The target is a VCBS repeat-containing protein from Rotaria magnacalcarata, and the sequence used here may be just one domain of it. The site is a strand near the end of the chain, flanked by hydrophobic side chains.

Target sequence: MGIFLGYGNGNFTAQTTFATGSSPYSLAVGDFNSDNRLDVVVVNFANANIGIFLSQGNGTFSAQRTFATGSSPYSIAVGDLNNDNRLDVVVANAGSATVSILLGYGNGSFTTQMAFASGLYPTSVVVGDFNNDTQADIADGNSSGASVTVFLQTC

Starting minibinder: MSFEEIRELVLERFEEVRELLGLSEEFEIVNISGPELIEEDGKFRFKLKFELRNKDDPSDIISVEAIYYPEYNMFSFHLYGGKKIEAILAQQ

Predicted starting complex, target first:
Amino acid sequence: MGIFLGYGNGNFTAQTTFATGSSPYSLAVGDFNSDNRLDVVVVNFANANIGIFLSQGNGTFSAQRTFATGSSPYSIAVGDLNNDNRLDVVVANAGSATVSILLGYGNGSFTTQMAFASGLYPTSVVVGDFNNDTQADIADGNSSGASVTVFLQTC
Amino acid sequence: MSFEEIRELVLERFEEVRELLGLSEEFEIVNISGPELIEEDGKFRFKLKFELRNKDDPSDIISVEAIYYPEYNMFSFHLYGGKKIEAILAQQ
């Protein structure tokens, strides 16, 4: 993982690097431990997990903690999926044709994944309230396979 | 709930997806089969299959596989095939 710190004028510092798992394909940012600092979660494609890096507030990060997903995770999205004001993650698992949902505890750790069937080879995923029911919903897609899956939660 | 009630519930929820993806006006739902009861890891799910056929181009068909997860109060709708789905994916 490479970090460039912005000066606020379109210029950036030299890169600082932090070790990830193998073949990190995607990342997302959010406050996963409720400390008002943005943390980073990465998708480790070859290891079938996600890795979380907790920000220490000065452009440095904790050592990666990992959480299992389906096989060949390719894409990650962040949202509050159970309305507890803690960030959760959704992972598109291209190898297992599933979506993983991992619920955040608010301390930088996650539940064991819940896996849901998707179409073949999902490579992108997004989270949002698509039907305006205040419940976060999930969509995934495979641009090479010309398919989309929409997951709707109901109250 | 009966299988017929589940079928109606799934199709009712699918209207939200049609609206989201801009498929409500030009496409009609055809060839509905199911629901099929599936048990996996001690949990039940119901699978429905159907198609969206473009009224203006009947060869433009989108296949839909829908799953209702009663334990999670969640629905999934997998749409594939057809020209409109390719266009939607290209805009991501």

Binder residues 73 to 79 pair through backbone hydrogen bonds with target residues 148 to 154, while the binder's first helix lies over target F130, V150 and L152. The binder has 92 residues; below, positions above 100 are the target's and the rest are the binder's. All structures and binding effects here are model predictions, not experimental findings. Each trial alters the current lead, the best design so far, and is judged against it.

Trial 1. On the binder's pairing strand, H78 touches target G119, S147 and T149 and hydrogen-bonds to S147. What does H78N do?

Result: The change is expected to help and enters the current lead. N78 hydrogen-bonds to N142, S147 and T149, so a compact amide probably suits this polar patch better than a ring.

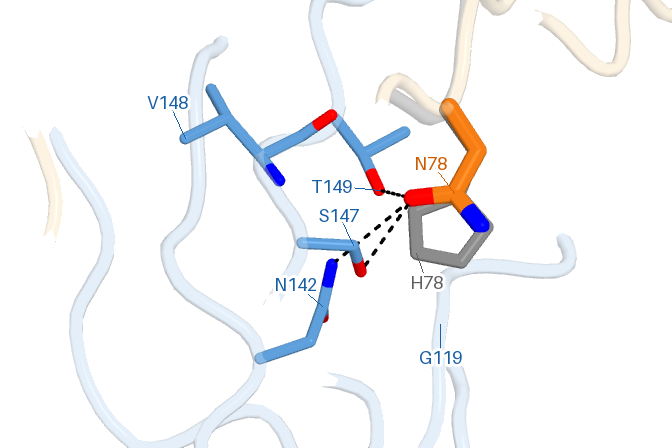
H78N beside target G119, N142, S147 and T149, with the old side chain gray, the new one orange and target residues blue. In every panel, a dashed line is a polar contact in that particular model; some don't hold up in repeat predictions, and the text doesn't count them.

Trial 2. Binder F75 pairs with the backbone of L152 and leans on T154, while N78 bonds to the polar patch. How does F75A+N78S fare?

Result: No real difference is expected, and the current lead stays. A75 keeps the backbone bond but leaves T154, and S78 bonds only to T149. Unless the changes offset each other, the ring at 75 seems dispensable.

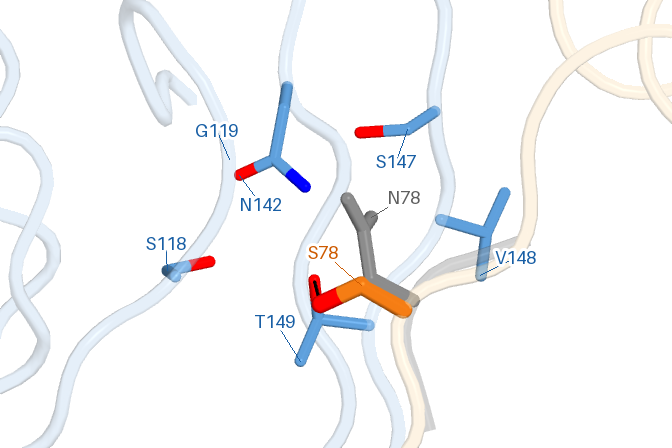
N78S near target N142, S147 and T149.

Trial 3. F27, in the binder's first strand, has no lasting target contact, whereas N78 reaches N142, S147 and T149. What follows from F27Y+N78T?

Result: Predicted binding is about the same, and neither change is kept. Y27 stays out of the interface, and T78 bonds to T149 as serine did. A small polar group that reaches T149 may be enough.

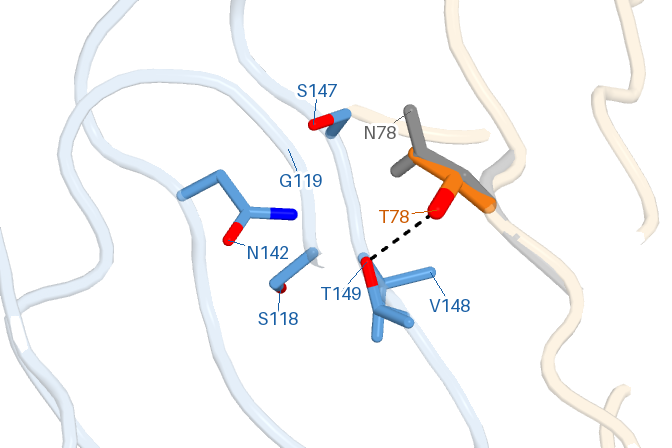
N78T with target N142, S147 and T149.

Trial 4. Along the pairing strand, S76 rests against target F151 and N78 faces the polar patch. What about S76D+N78L?

Result: This pair is expected to hurt and is dropped. D76 still meets F151, while L78 touches G119 and loses the hydrogen bonds. Either that loss or a charge beside an aromatic ring could be responsible.

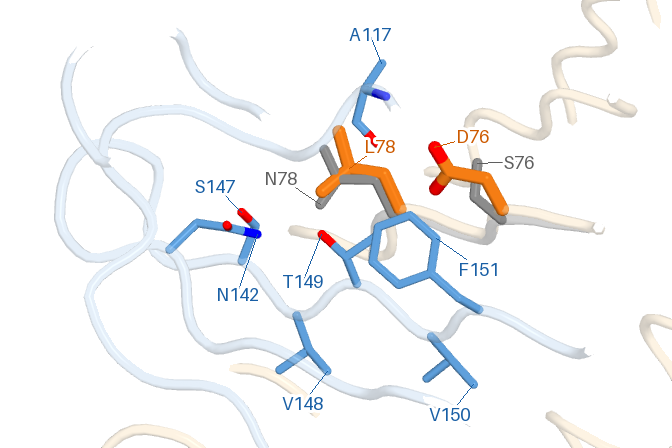
S76D+N78L among target N142, S147, T149 and F151.

Trial 5. E16, on the first helix, hydrogen-bonds to target N131 and touches L152, and N78 bonds to the polar patch. How does E16M+N78Y compare?

Result: It is expected to hurt substantially, so the current lead stands. M16 keeps its neighbors without the hydrogen bond. Y78 lies against G119 and S147, also without hydrogen bonds, and binder L89 loses V148. Tyrosine may be too bulky here, though either change could contribute.

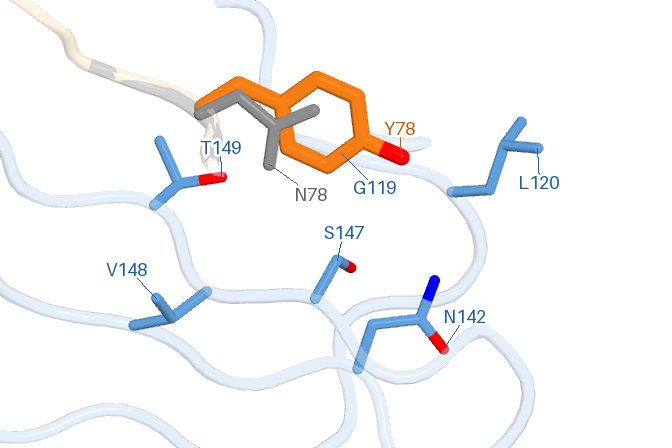
N78Y beside target G119, N142, S147 and T149.

Trial 6. Y72, in the loop before the pairing strand, covers target M114 and F116. Does Y72F matter?

Result: The change is expected to be neutral and is not adopted. F72 covers the same residues, suggesting that the ring matters more than its hydroxyl on this nonpolar surface.

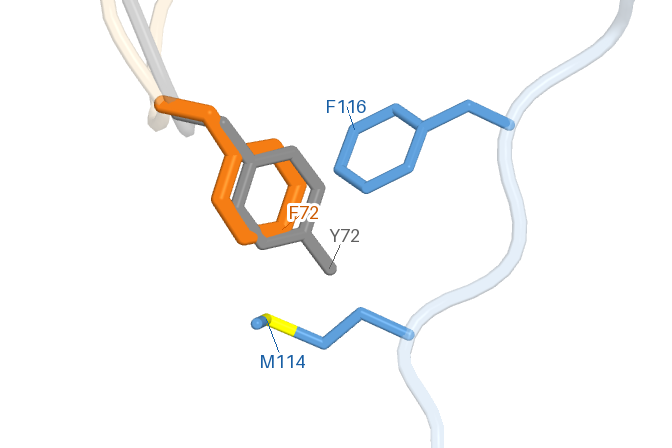
Y72F against target M114 and F116.

Trial 7. With Y72 on M114 and F116, and F75 meeting L152 and T154, what is the effect of Y72L+F75M?

Result: Together they are expected to hurt, and both are discarded. M75 preserves the contacts of F75, but L72 no longer reaches M114, and N78 loses its bond to N142. Since phenylalanine was tolerated at 72, losing the ring there is a plausible cause, though it is not isolated.

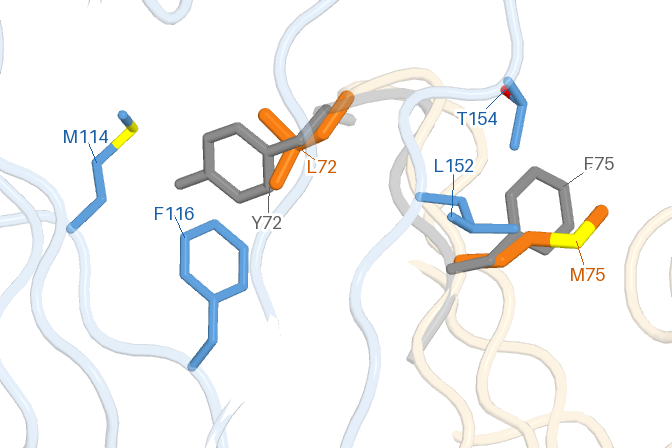
Y72L+F75M with target M114, F116, L152 and T154.

Trial 8. L79 pairs with the backbone of target V148, which I88 on the second helix only grazes. What happens with L79K+I88V?

Result: The combination is expected to hurt badly and is rejected. K79 loses the backbone bond and merely brushes S147 and V148, while V88 has no stable contact. Nearby, N78 loses N142 and Y80 leaves S147. A charge beside the target's valine may loosen this end of the pairing.

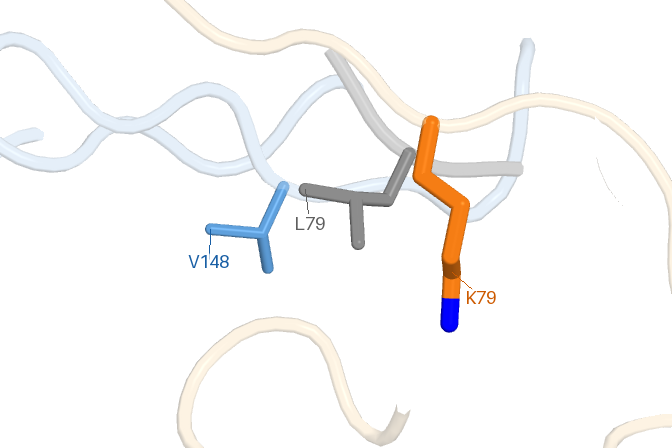
L79K next to target V148.

Trial 9. E16 bonds to N131, and N78 to N142, S147 and T149. Where does E16L+N78Y land?

Result: Well behind the current lead, as it is expected to hurt greatly. L16 touches N131 and L152, Y78 touches G119 and S147, and the hydrogen bonds of both positions vanish. The resemblance to trial 5 casts suspicion on tyrosine, but both trials also remove E16.

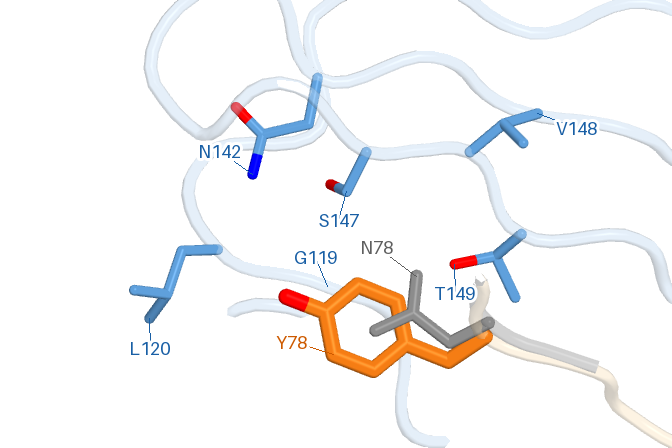
N78Y amid target G119, L120, S147 and T149.

Trial 10. E16 contacts N131 and L152, and F77, midway along the pairing strand, bonds to the backbone of V150. What does E16Y+F77E bring?

Result: These changes are expected to hurt severely and are not retained. Y16 touches L152 but loses N131. E77 keeps the backbone bond, yet probably places a charge in hydrophobic surroundings near V150 and L152. The two effects cannot be separated.

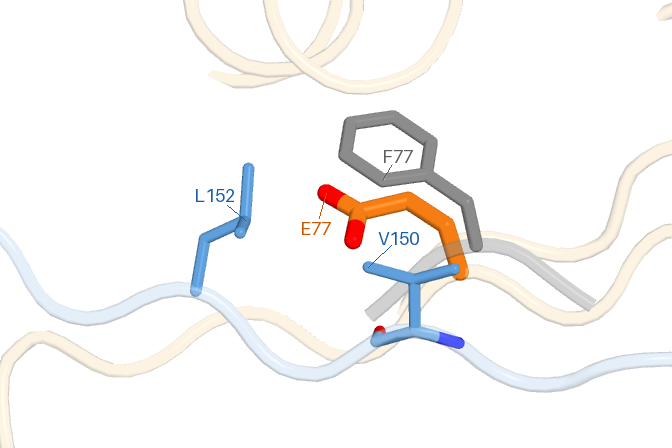
F77E near target V150 and L152.

Trial 11. L20, on the first helix, sits against target F130. Does L20I make a difference?

Result: Isoleucine is expected to help, and it joins the current lead. I20 still meets F130, and binder L21 now settles against V150, although E16 comes near the similarly charged D133. The branched shape may seat the helix more snugly.

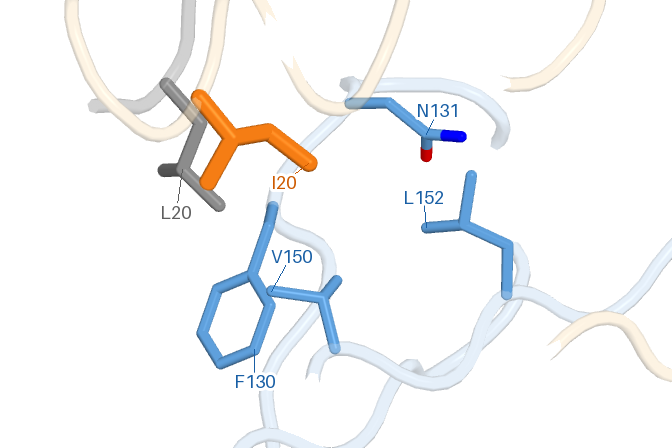
L20I with target F130, N131, V150 and L152.

Trial 12. V17, on the same helix, touches V150 and L152, and F77 pairs with V150. How does V17A+F77I perform?

Result: The pair is expected to hurt and is set aside. A17 reaches only V150, while I77 maintains the backbone bond. Shrinking both side chains likely leaves the hydrophobic interface underfilled, despite a new bond from S76 to the backbone of A117.

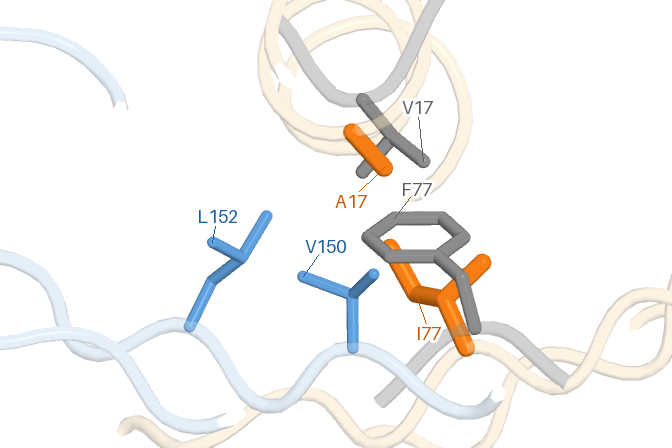
V17A+F77I beside target V150 and L152.

Trial 13. M74, on the pairing strand, nestles among target F116, F151 and Q153. What comes of M74E?

Result: This single change is expected to hurt a great deal, so methionine stays. E74 touches F116 and Q153 and bonds to the Q153 backbone, but loses F151, and N73 no longer pairs with T154. A carboxylate appears poorly suited to this aromatic pocket.

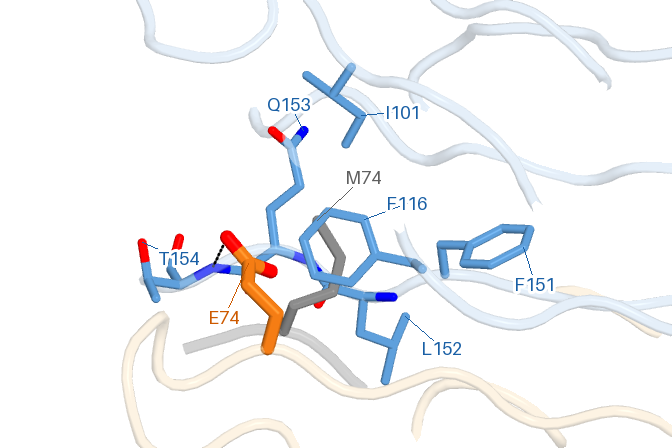
M74E among target I101, F116, F151 and Q153.

Trial 14. Neither R18 in the first helix nor A66 in the fourth strand consistently touches the target. What does R18K+A66S do?

Result: The pair is expected to help, and both changes pass into the current lead. Neither new residue engages the target. E16 is no longer close to D133, which might ease repulsion, but L21 slips back from V150. The contacts do not clearly explain the gain.

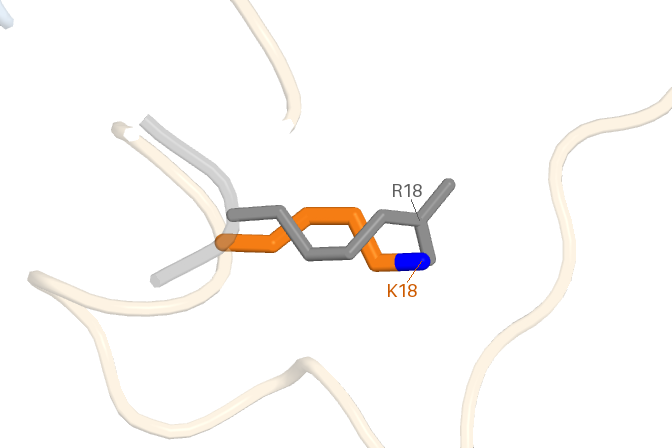
R18K, with no target residue near enough to draw.

Trial 15. L21, on the first helix, now only skims target V150. How does L21Y turn out?

Result: Tyrosine is expected to hurt, and leucine remains. Y21 presses against V148 and V150, so extra contact is no guarantee of improvement. Its bulk or its hydroxyl may fit poorly beside these valines.

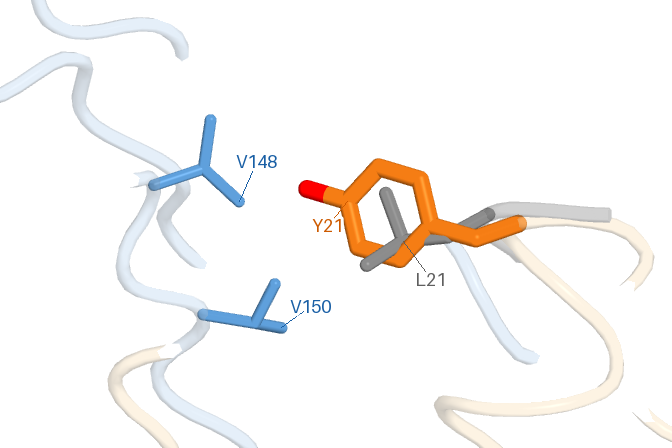
L21Y next to target V148 and V150.

Trial 16. N78 bonds to the polar patch, while E86 on the second helix has no regular target partner. What about N78H+E86Q?

Result: This is expected to hurt considerably and is not carried forward. H78 touches G119 and bonds to S147, giving up the bonds to N142 and T149, while Q86 stays clear of the target. Read alongside trial 1, this points to histidine as the likely cause.

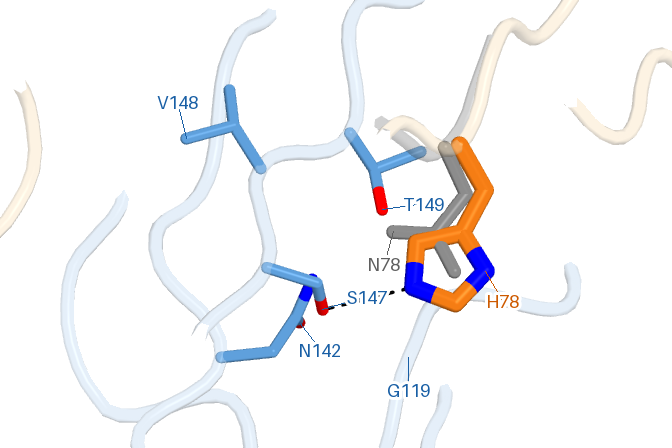
N78H with target G119, N142, S147 and T149.

Trial 17. M74 contacts F116, F151 and Q153, and its neighbor F75 meets L152 and T154. What is the outcome of M74H+F75N?

Result: The current lead holds, because the pair is expected to hurt sharply. H74 bonds to Q153 but loses F151, N75 keeps only its backbone bond, and N73 stops pairing with T154. The pattern echoes M74E and suggests that polarity at 74 is costly, though N75 may share responsibility.

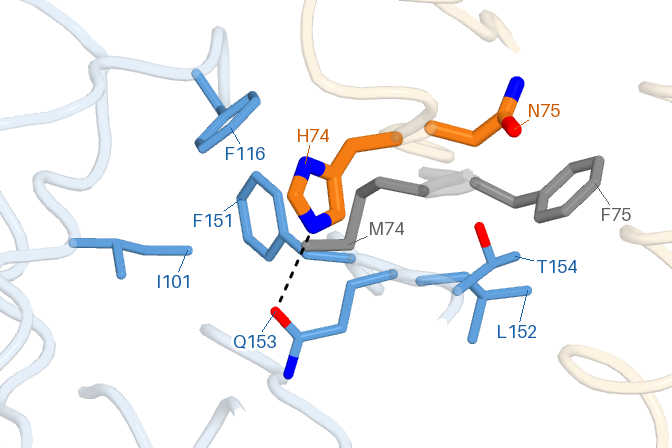
M74H+F75N near target F116, F151, Q153 and T154.

Trial 18. On the first helix, E8 makes no sustained target contact and R13 lies against T154. How does E8S+R13M fare?

Result: It is expected to help and becomes the current lead. M13 touches L152 as well as T154, L21 regains V150, and the Y72 backbone bonds to Q153, although N73 loses a hydrogen bond to T154. Methionine plausibly extends the hydrophobic face of the helix, but S8, still outside the interface, could contribute indirectly.

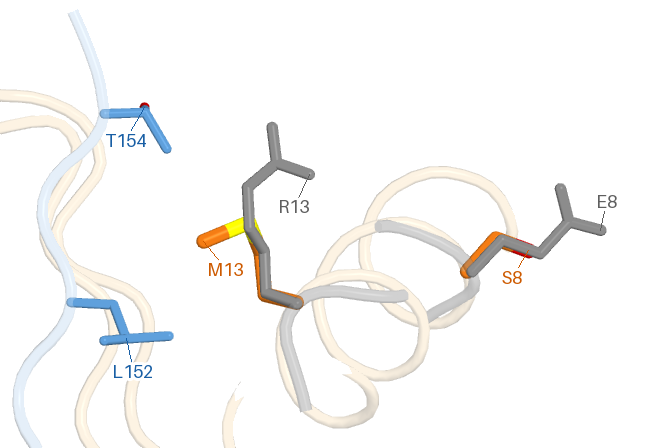
E8S+R13M with target L152 and T154.

The best design overall carries E8S+R13M+R18K+L20I+A66S+H78N. It is predicted to be far better than the start, and its interface is modelled with confidence.

Final sequence: MSFEEIRSLVLEMFEEVKEILGLSEEFEIVNISGPELIEEDGKFRFKLKFELRNKDDPSDIISVESIYYPEYNMFSFNLYGGKKIEAILAQQ

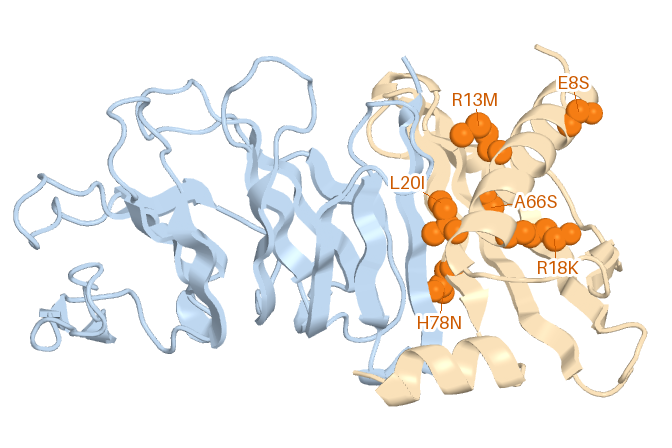
The final complex, with the target pale blue, the binder pale orange and side chains that differ from the start as orange spheres.

For this target, the predictions favor a binder strand whose positions 73, 75, 77 and 79 pair with the backbones of T154, L152, V150 and V148. Along it, they favor methionine at 74 against F116 and F151, and a small polar residue at 78 that bonds to T149: asparagine, with serine and threonine apparently tolerated. An aromatic ring at 72 covers M114 and F116, and hydrophobic F77 and L79 seem worth keeping, whereas 75 appears able to shrink. On the helix, the favored face is nonpolar M13, V17, I20 and L21 over F130, V150 and L152, with E16 bonding to N131.

The predictions most directly disfavor glutamate at 74, histidine at 78 and tyrosine at 21. Paired changes also caution, less conclusively, against leucine or tyrosine at 78, histidine at 74, charges at 76, 77 or 79, smaller side chains at 17 and 77, and the loss of E16 or the ring at 72.